# Mutating a minibinder against nitrate reductase

Our target is a nitrate reductase sequence from Rhizobiaceae, possibly a single domain: MNPLSRGSGGLLGRTREIKAWTRDIFNLPEDALVSVNELACHLPGCPPKETVVLMMFSDQTVQVSIHKAILEVTKEDISRTFSAAAANSN

Our starting binder has 69 residues: SNFDYKSNKEKIIEIQEEIRKLVKEYIKKKGIKPSKKERIELIQKLLDMMDGTIPTPAEIEAAVKAMLA

The two are predicted to dock like this:
Amino acid sequence: MNPLSRGSGGLLGRTREIKAWTRDIFNLPEDALVSVNELACHLPGCPPKETVVLMMFSDQTVQVSIHKAILEVTKEDISRTFSAAAANSN
Amino acid sequence: SNFDYKSNKEKIIEIQEEIRKLVKEYIKKKGIKPSKKERIELIQKLLDMMDGTIPTPAEIEAAVKAMLA
């Protein structure tokens, strides 16, 4: 029996988790595409890392930003961005 | 304050559009007829390979050809 989840601790593993959390929490349709990218800010006083989640639909793209490195993003972070996005759209 | 240069977001969107275009062209070239679900899964898989990067058009084409070889 293989060890449980040894590969999930790396950058690729967390990226896959963020995509799965995003699909579940935002209730994305099957044909939506999800991209997760880490952006660095090089300006003084700027937070050093930002995680950008793009949800790409046939007619629009929705961006969500979390001011953390990918490895620091939690499921709660995704839930908070969903709640904030839902409030703004109405 | 998190002031960032947002051109990378625009490039990520362009990458997925280029992937869709190349997948469509290569599917026709190979004579394959995948279902809509299979196409979406393929495109998502290609995007997953390119997460965290800003590939050139040539790199995108190479990845599409390799995946569909």

The site centers on the target's strands. Binder helix 1 lies over target N37, L54, M56 and Q63, while helix 2 reaches K19, R23, D31 and L33. Every structure and outcome you will meet here is computed, not measured. We compare each variant with the best so far, which we call the working design.

## N2P

We build N2P from the starting binder, and it is predicted to be neither stronger nor weaker. The pose shifts, but neither asparagine nor proline at this loop position keeps in touch with the target. We keep N2.

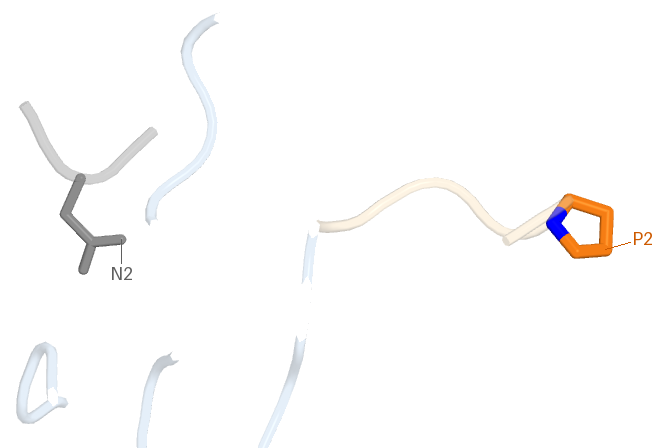
N2P, with the old binder overlaid on the new pose, the old side chain gray and the new orange; target residues, blue in these close-ups, are too distant to appear. These views use one predicted model apiece and draw its polar contacts as dashes; some don't hold up in repeat predictions, and the text doesn't count them.

## K9R+D51G

With K9R+D51G, we expect looser binding. Binder K9, in helix 1, hydrogen-bonds to target Q63, and the loop residue D51 forms a salt bridge with target K19. Glycine cannot make that bridge, but the variant has no reliable pose, so we cannot apportion blame. We drop both.

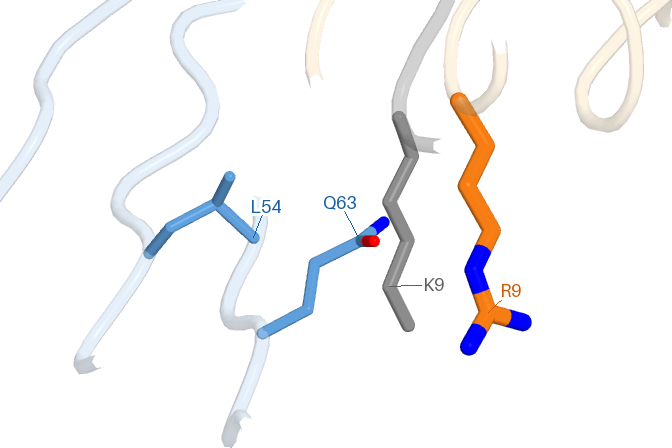
K9R with target L54 and Q63.

## I12L

Carrying I12L, the binder is predicted to be stronger than the working design. In helix 1, isoleucine rests against target N37 and L54, whereas leucine meets N37, L39 and V52. Binder K9 also gains a hydrogen bond to target S65. Leucine branches farther from the backbone, which may suit this largely hydrophobic surface. I12L enters the working design.

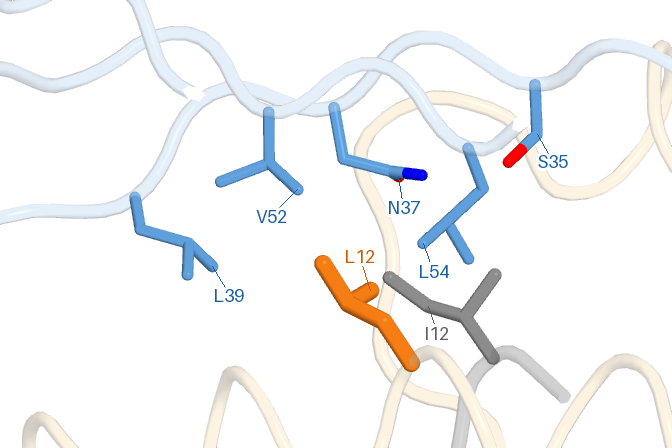
I12L with target S35, N37, L39, V52 and L54.

## N8Q+Q16M

Computationally, N8Q+Q16M binds comparably to the working design. Both mutations sit in helix 1. The longer Q8 keeps target L39 and adds a hydrogen bond to the A40 backbone. M16 gives up glutamine's hydrogen bond to target T61 and extends its contact from M56 to S35 and L54. Gains and losses may cancel, and we keep neither.

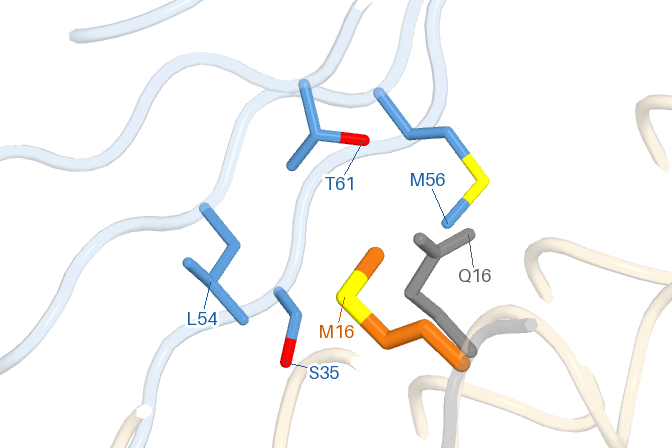
Q16M with target S35, L54, M56 and T61.

## K9R+I13T

Between the working design and K9R+I13T, the prediction strongly favors the working design. There, binder K9 pairs with target E50 and hydrogen-bonds to S65, while I13, also in helix 1, only grazes L54 and Q63. Threonine makes that position smaller and more polar, but without a dependable pose, the cause stays open.

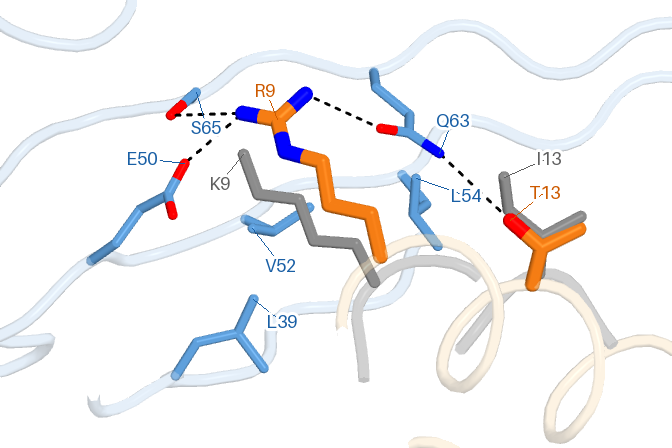
K9R+I13T with target L39, E50, V52, L54, Q63 and S65.

## I13H+K36R

Next we build I13H+K36R, and it is predicted to be much weaker. Histidine puts a polar ring near target L54, while arginine retains the charge that binder K36, in helix 2, offers target D31. The model cannot place this variant with confidence. Both replacements of I13 accompany large losses, hinting that it matters, though neither is tested alone.

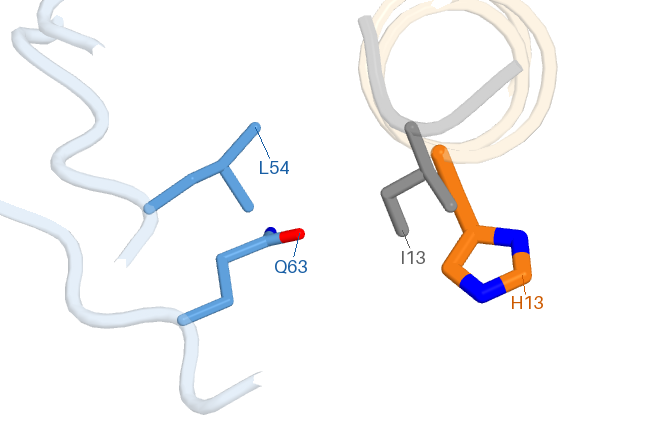
I13H with target L54 and Q63.

## I40T+I43R

With I40T+I43R, the binder is expected to bind far less tightly. These helix 2 isoleucines lie against target D31 and L33, respectively. No trustworthy pose emerges, but polar and charged replacements plausibly spoil that packing or the binder's own fold. Both isoleucines stay.

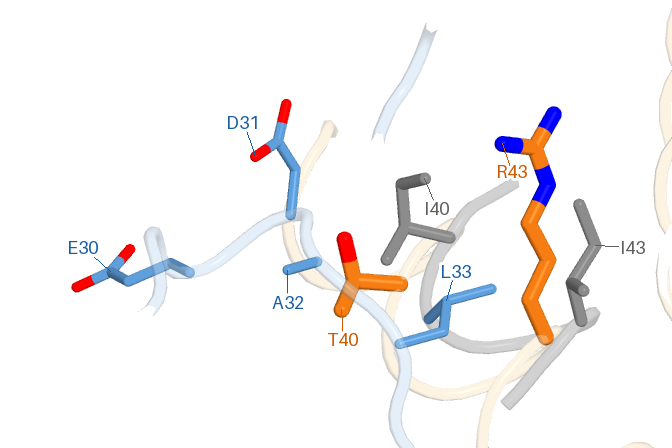
I40T+I43R with target E30, D31, A32 and L33.

## N8Q+K9R

Carrying N8Q+K9R, the binder is expected to be stronger than the working design. Q8 again reaches the backbone of target A40. R9 keeps the salt bridge to target E50 and the contacts with V52 and Q63, though not L39 or S65. Nearby, binder D4 and Y5 gain contacts with target C41, while binder D51 loses its bridge to K19.

Notice that arginine is acceptable here, so its earlier losses may reflect its partners or context. We carry both mutations forward, crediting the pair.

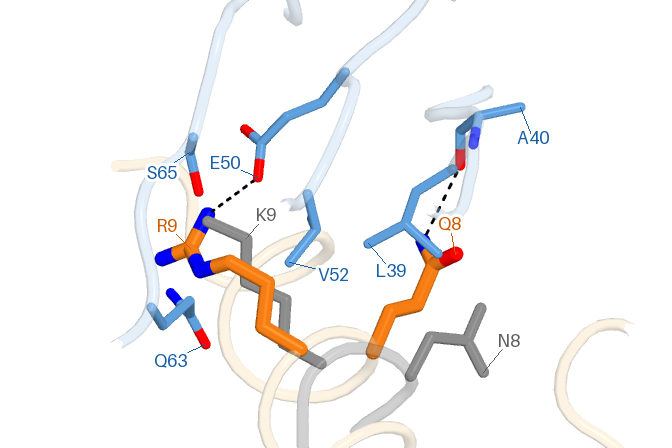
N8Q+K9R with target L39, A40, E50, V52, Q63 and S65.

## Y5F+D48A

In the computation, Y5F+D48A compares unfavorably with the working design. Binder Y5, early in helix 1, nestles among target L39, A40, C41, C46, P47, K49, E50 and H67, hydrogen-bonding to the backbone there. F5 loses those bonds and some packing. In helix 2, alanine removes D48's salt bridge to target K19. Either loss could matter, and we keep neither mutation.

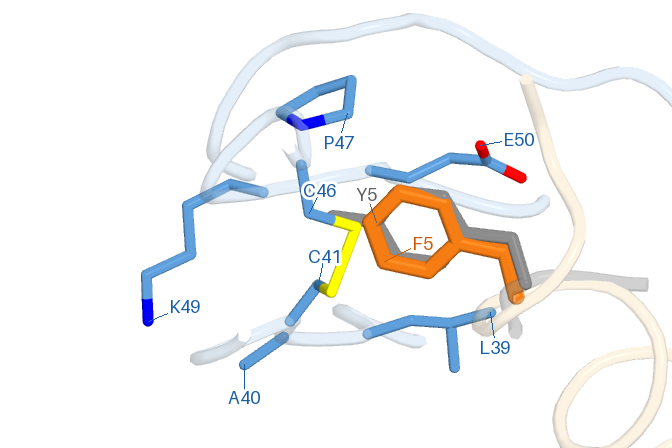
Y5F with target L39, A40, C41, C46, P47, K49 and E50.

## Y5F

Of the working design and Y5F alone, neither is the better predicted binder. Phenylalanine loses the hydrogen bonds but keeps all the packing except with target H67. So the ring seems to matter more than the hydroxyl, and the previous loss points toward D48A, at least in that combination. Y5 stays.

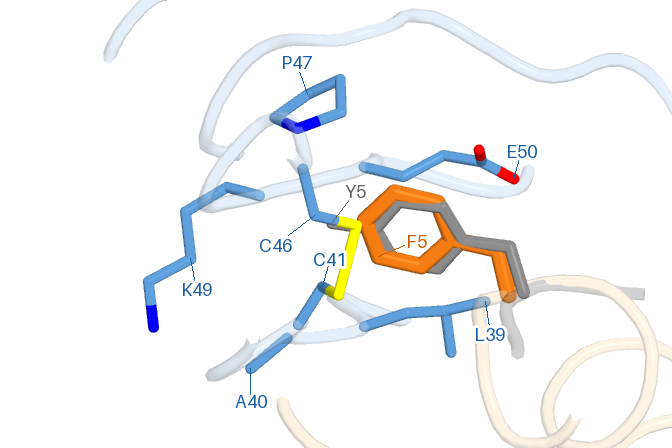
Y5F with target L39, A40, C41, C46, P47, K49 and E50.

## R9Y+Q44L

Built from the working design, R9Y+Q44L is a far weaker binder by prediction. Tyrosine lacks R9's charge for target E50. In helix 2, leucine cannot reproduce Q44's hydrogen bonds to target R23 and the V34 backbone. Losing polar anchors on both helices may be why no convincing pose appears. We discard the pair.

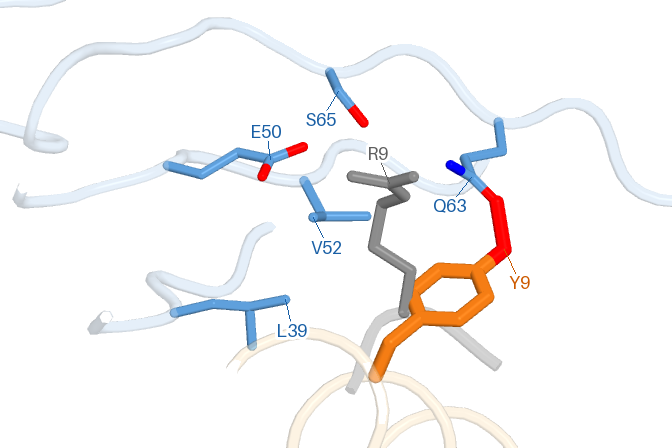
R9Y with target L39, E50, V52, Q63 and S65.

## Q16N+R20H

With Q16N+R20H, we expect about equally tight binding. In helix 1, the shorter N16 still meets target M56. R20 only brushes target L33, M56 and F57, and histidine brushes L33 alone. Little seems to be given up in this setting, and the working design stands.

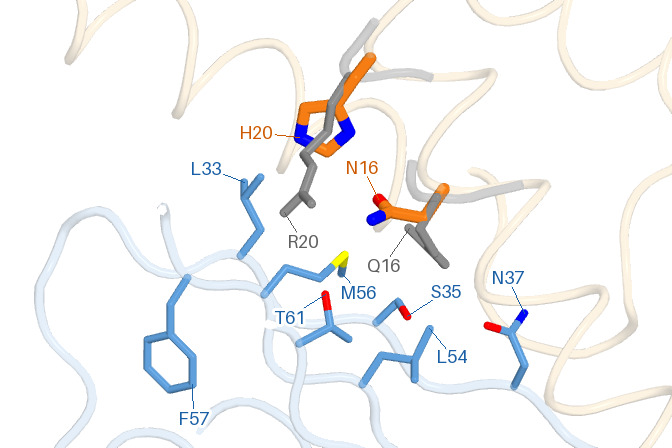
Q16N+R20H with target L33, S35, N37, L54, M56, F57 and T61.

## Q16M+M50F

Carrying Q16M+M50F, the binder is predicted to be much stronger. Where glutamine touches target M56, the flexible, nonpolar M16 covers both L54 and M56. In helix 2, M50 has no lasting target contact, and F50 merely skims N37. Elsewhere, binder E17, R20 and D51 gain hydrogen bonds to target T61, the F57 backbone and T15, respectively.

Remember that Q16M brings no net gain when paired with N8Q. F50 might help seat the helices, but its contacts explain little and neither mutation is isolated. Both join the working design.

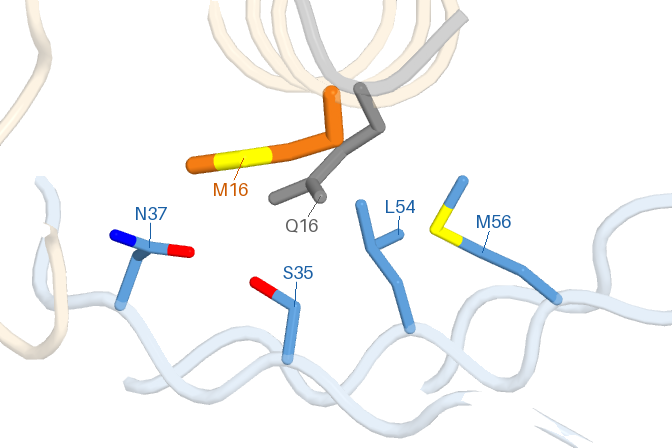
Q16M with target S35, N37, L54 and M56.

## R20M+D48S

As modelled, R20M+D48S compares very unfavorably with the working design. M20 loses arginine's hydrogen bond to the target F57 backbone and barely reaches L33 and M56. S48 still hydrogen-bonds to target K19, but without a charge. The binder's M16 also loses target L54, and its E17 loses T61. This fits a need for acid at position 48, though R20M may share the cost. We keep neither.

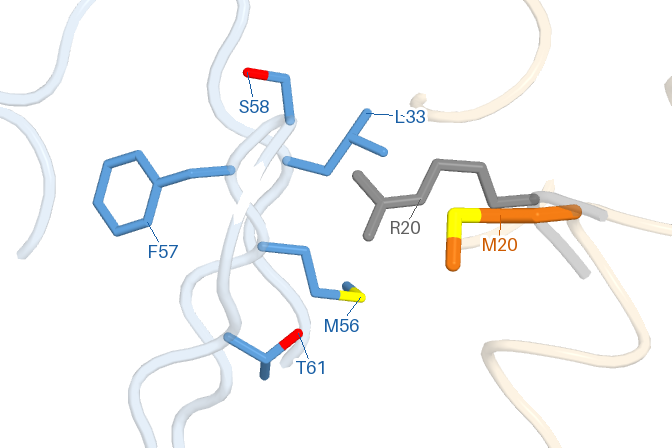
R20M with target L33, M56, F57, S58 and T61.

## Y5A+I54N

Set against Y5A+I54N, the working design is by far the better predicted binder. Alanine vacates the space tyrosine fills, retaining only faint contact with target L39 and E50. In the binder's loop, asparagine loses I54's light touch on target L39. The missing ring is the likelier cause, although I54N could disturb the binder itself. Both are dropped.

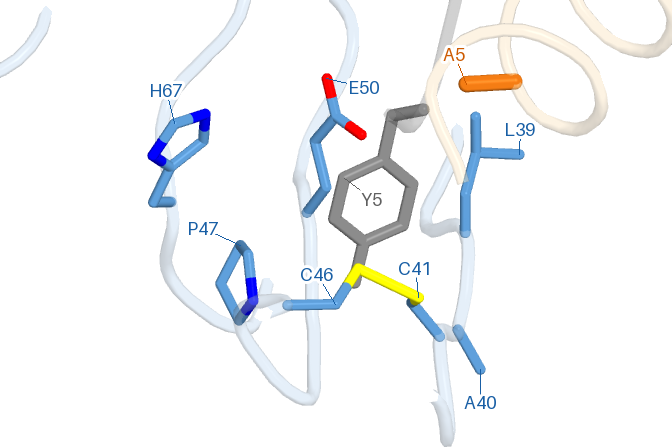
Y5A with target L39, A40, C41, C46, P47, E50 and H67.

## F3L

We build F3L from the working design, and its predicted binding is essentially unchanged. Neither side chain at this loop position engages the target consistently, which may explain the indifference. F3 stays.

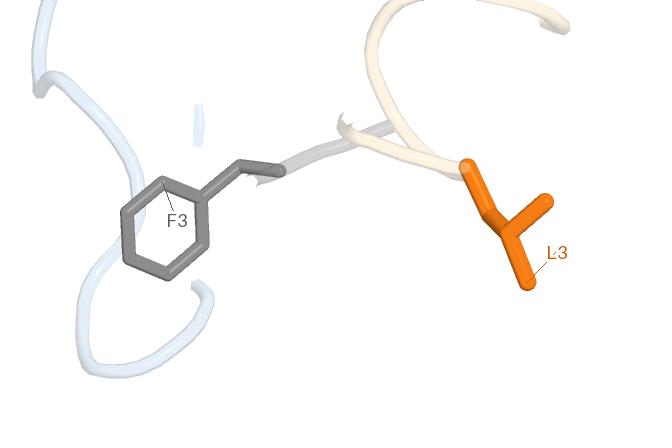
F3L, with the old binder overlaid on the new pose and no target residue near enough to draw.

## What this target wants

The best design carries N8Q+K9R+I12L+Q16M+M50F. It has a confidently modelled interface and is predicted to bind far better than the starting binder.

Here is its sequence: SNFDYKSQREKLIEIMEEIRKLVKEYIKKKGIKPSKKERIELIQKLLDMFDGTIPTPAEIEAAVKAMLA

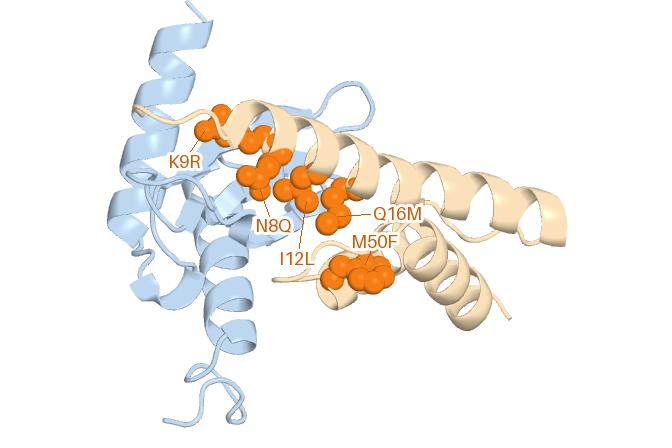
The final complex, with the target pale blue, the binder pale orange and the mutated side chains as orange spheres.

Along binder helix 1, the predictions favor an aromatic ring at position 5, beside the target loop holding C41 and C46. They favor Q8 together with a positive R9, reaching the target's A40 backbone and E50. Nonpolar L12, I13 and M16 cover the target's V52, L54 and M56, with M16 favored in the company of F50. Binder E17 and R20 add hydrogen bonds at the edge.

Along helix 2, they favor keeping hydrophobic I40, I43 and L47 against target D31 and L33, a positive residue at 36 for target D31, and Q44 for target R23 and V34. Acidic D48 and D51 on the binder face target K19.

They discourage stripping the ring from binder position 5, making 13, 40 or 43 polar, and removing the charges or hydrogen bonds at 9, 44, 48 or 51. These warnings rest on paired mutations, so treat each as an inference.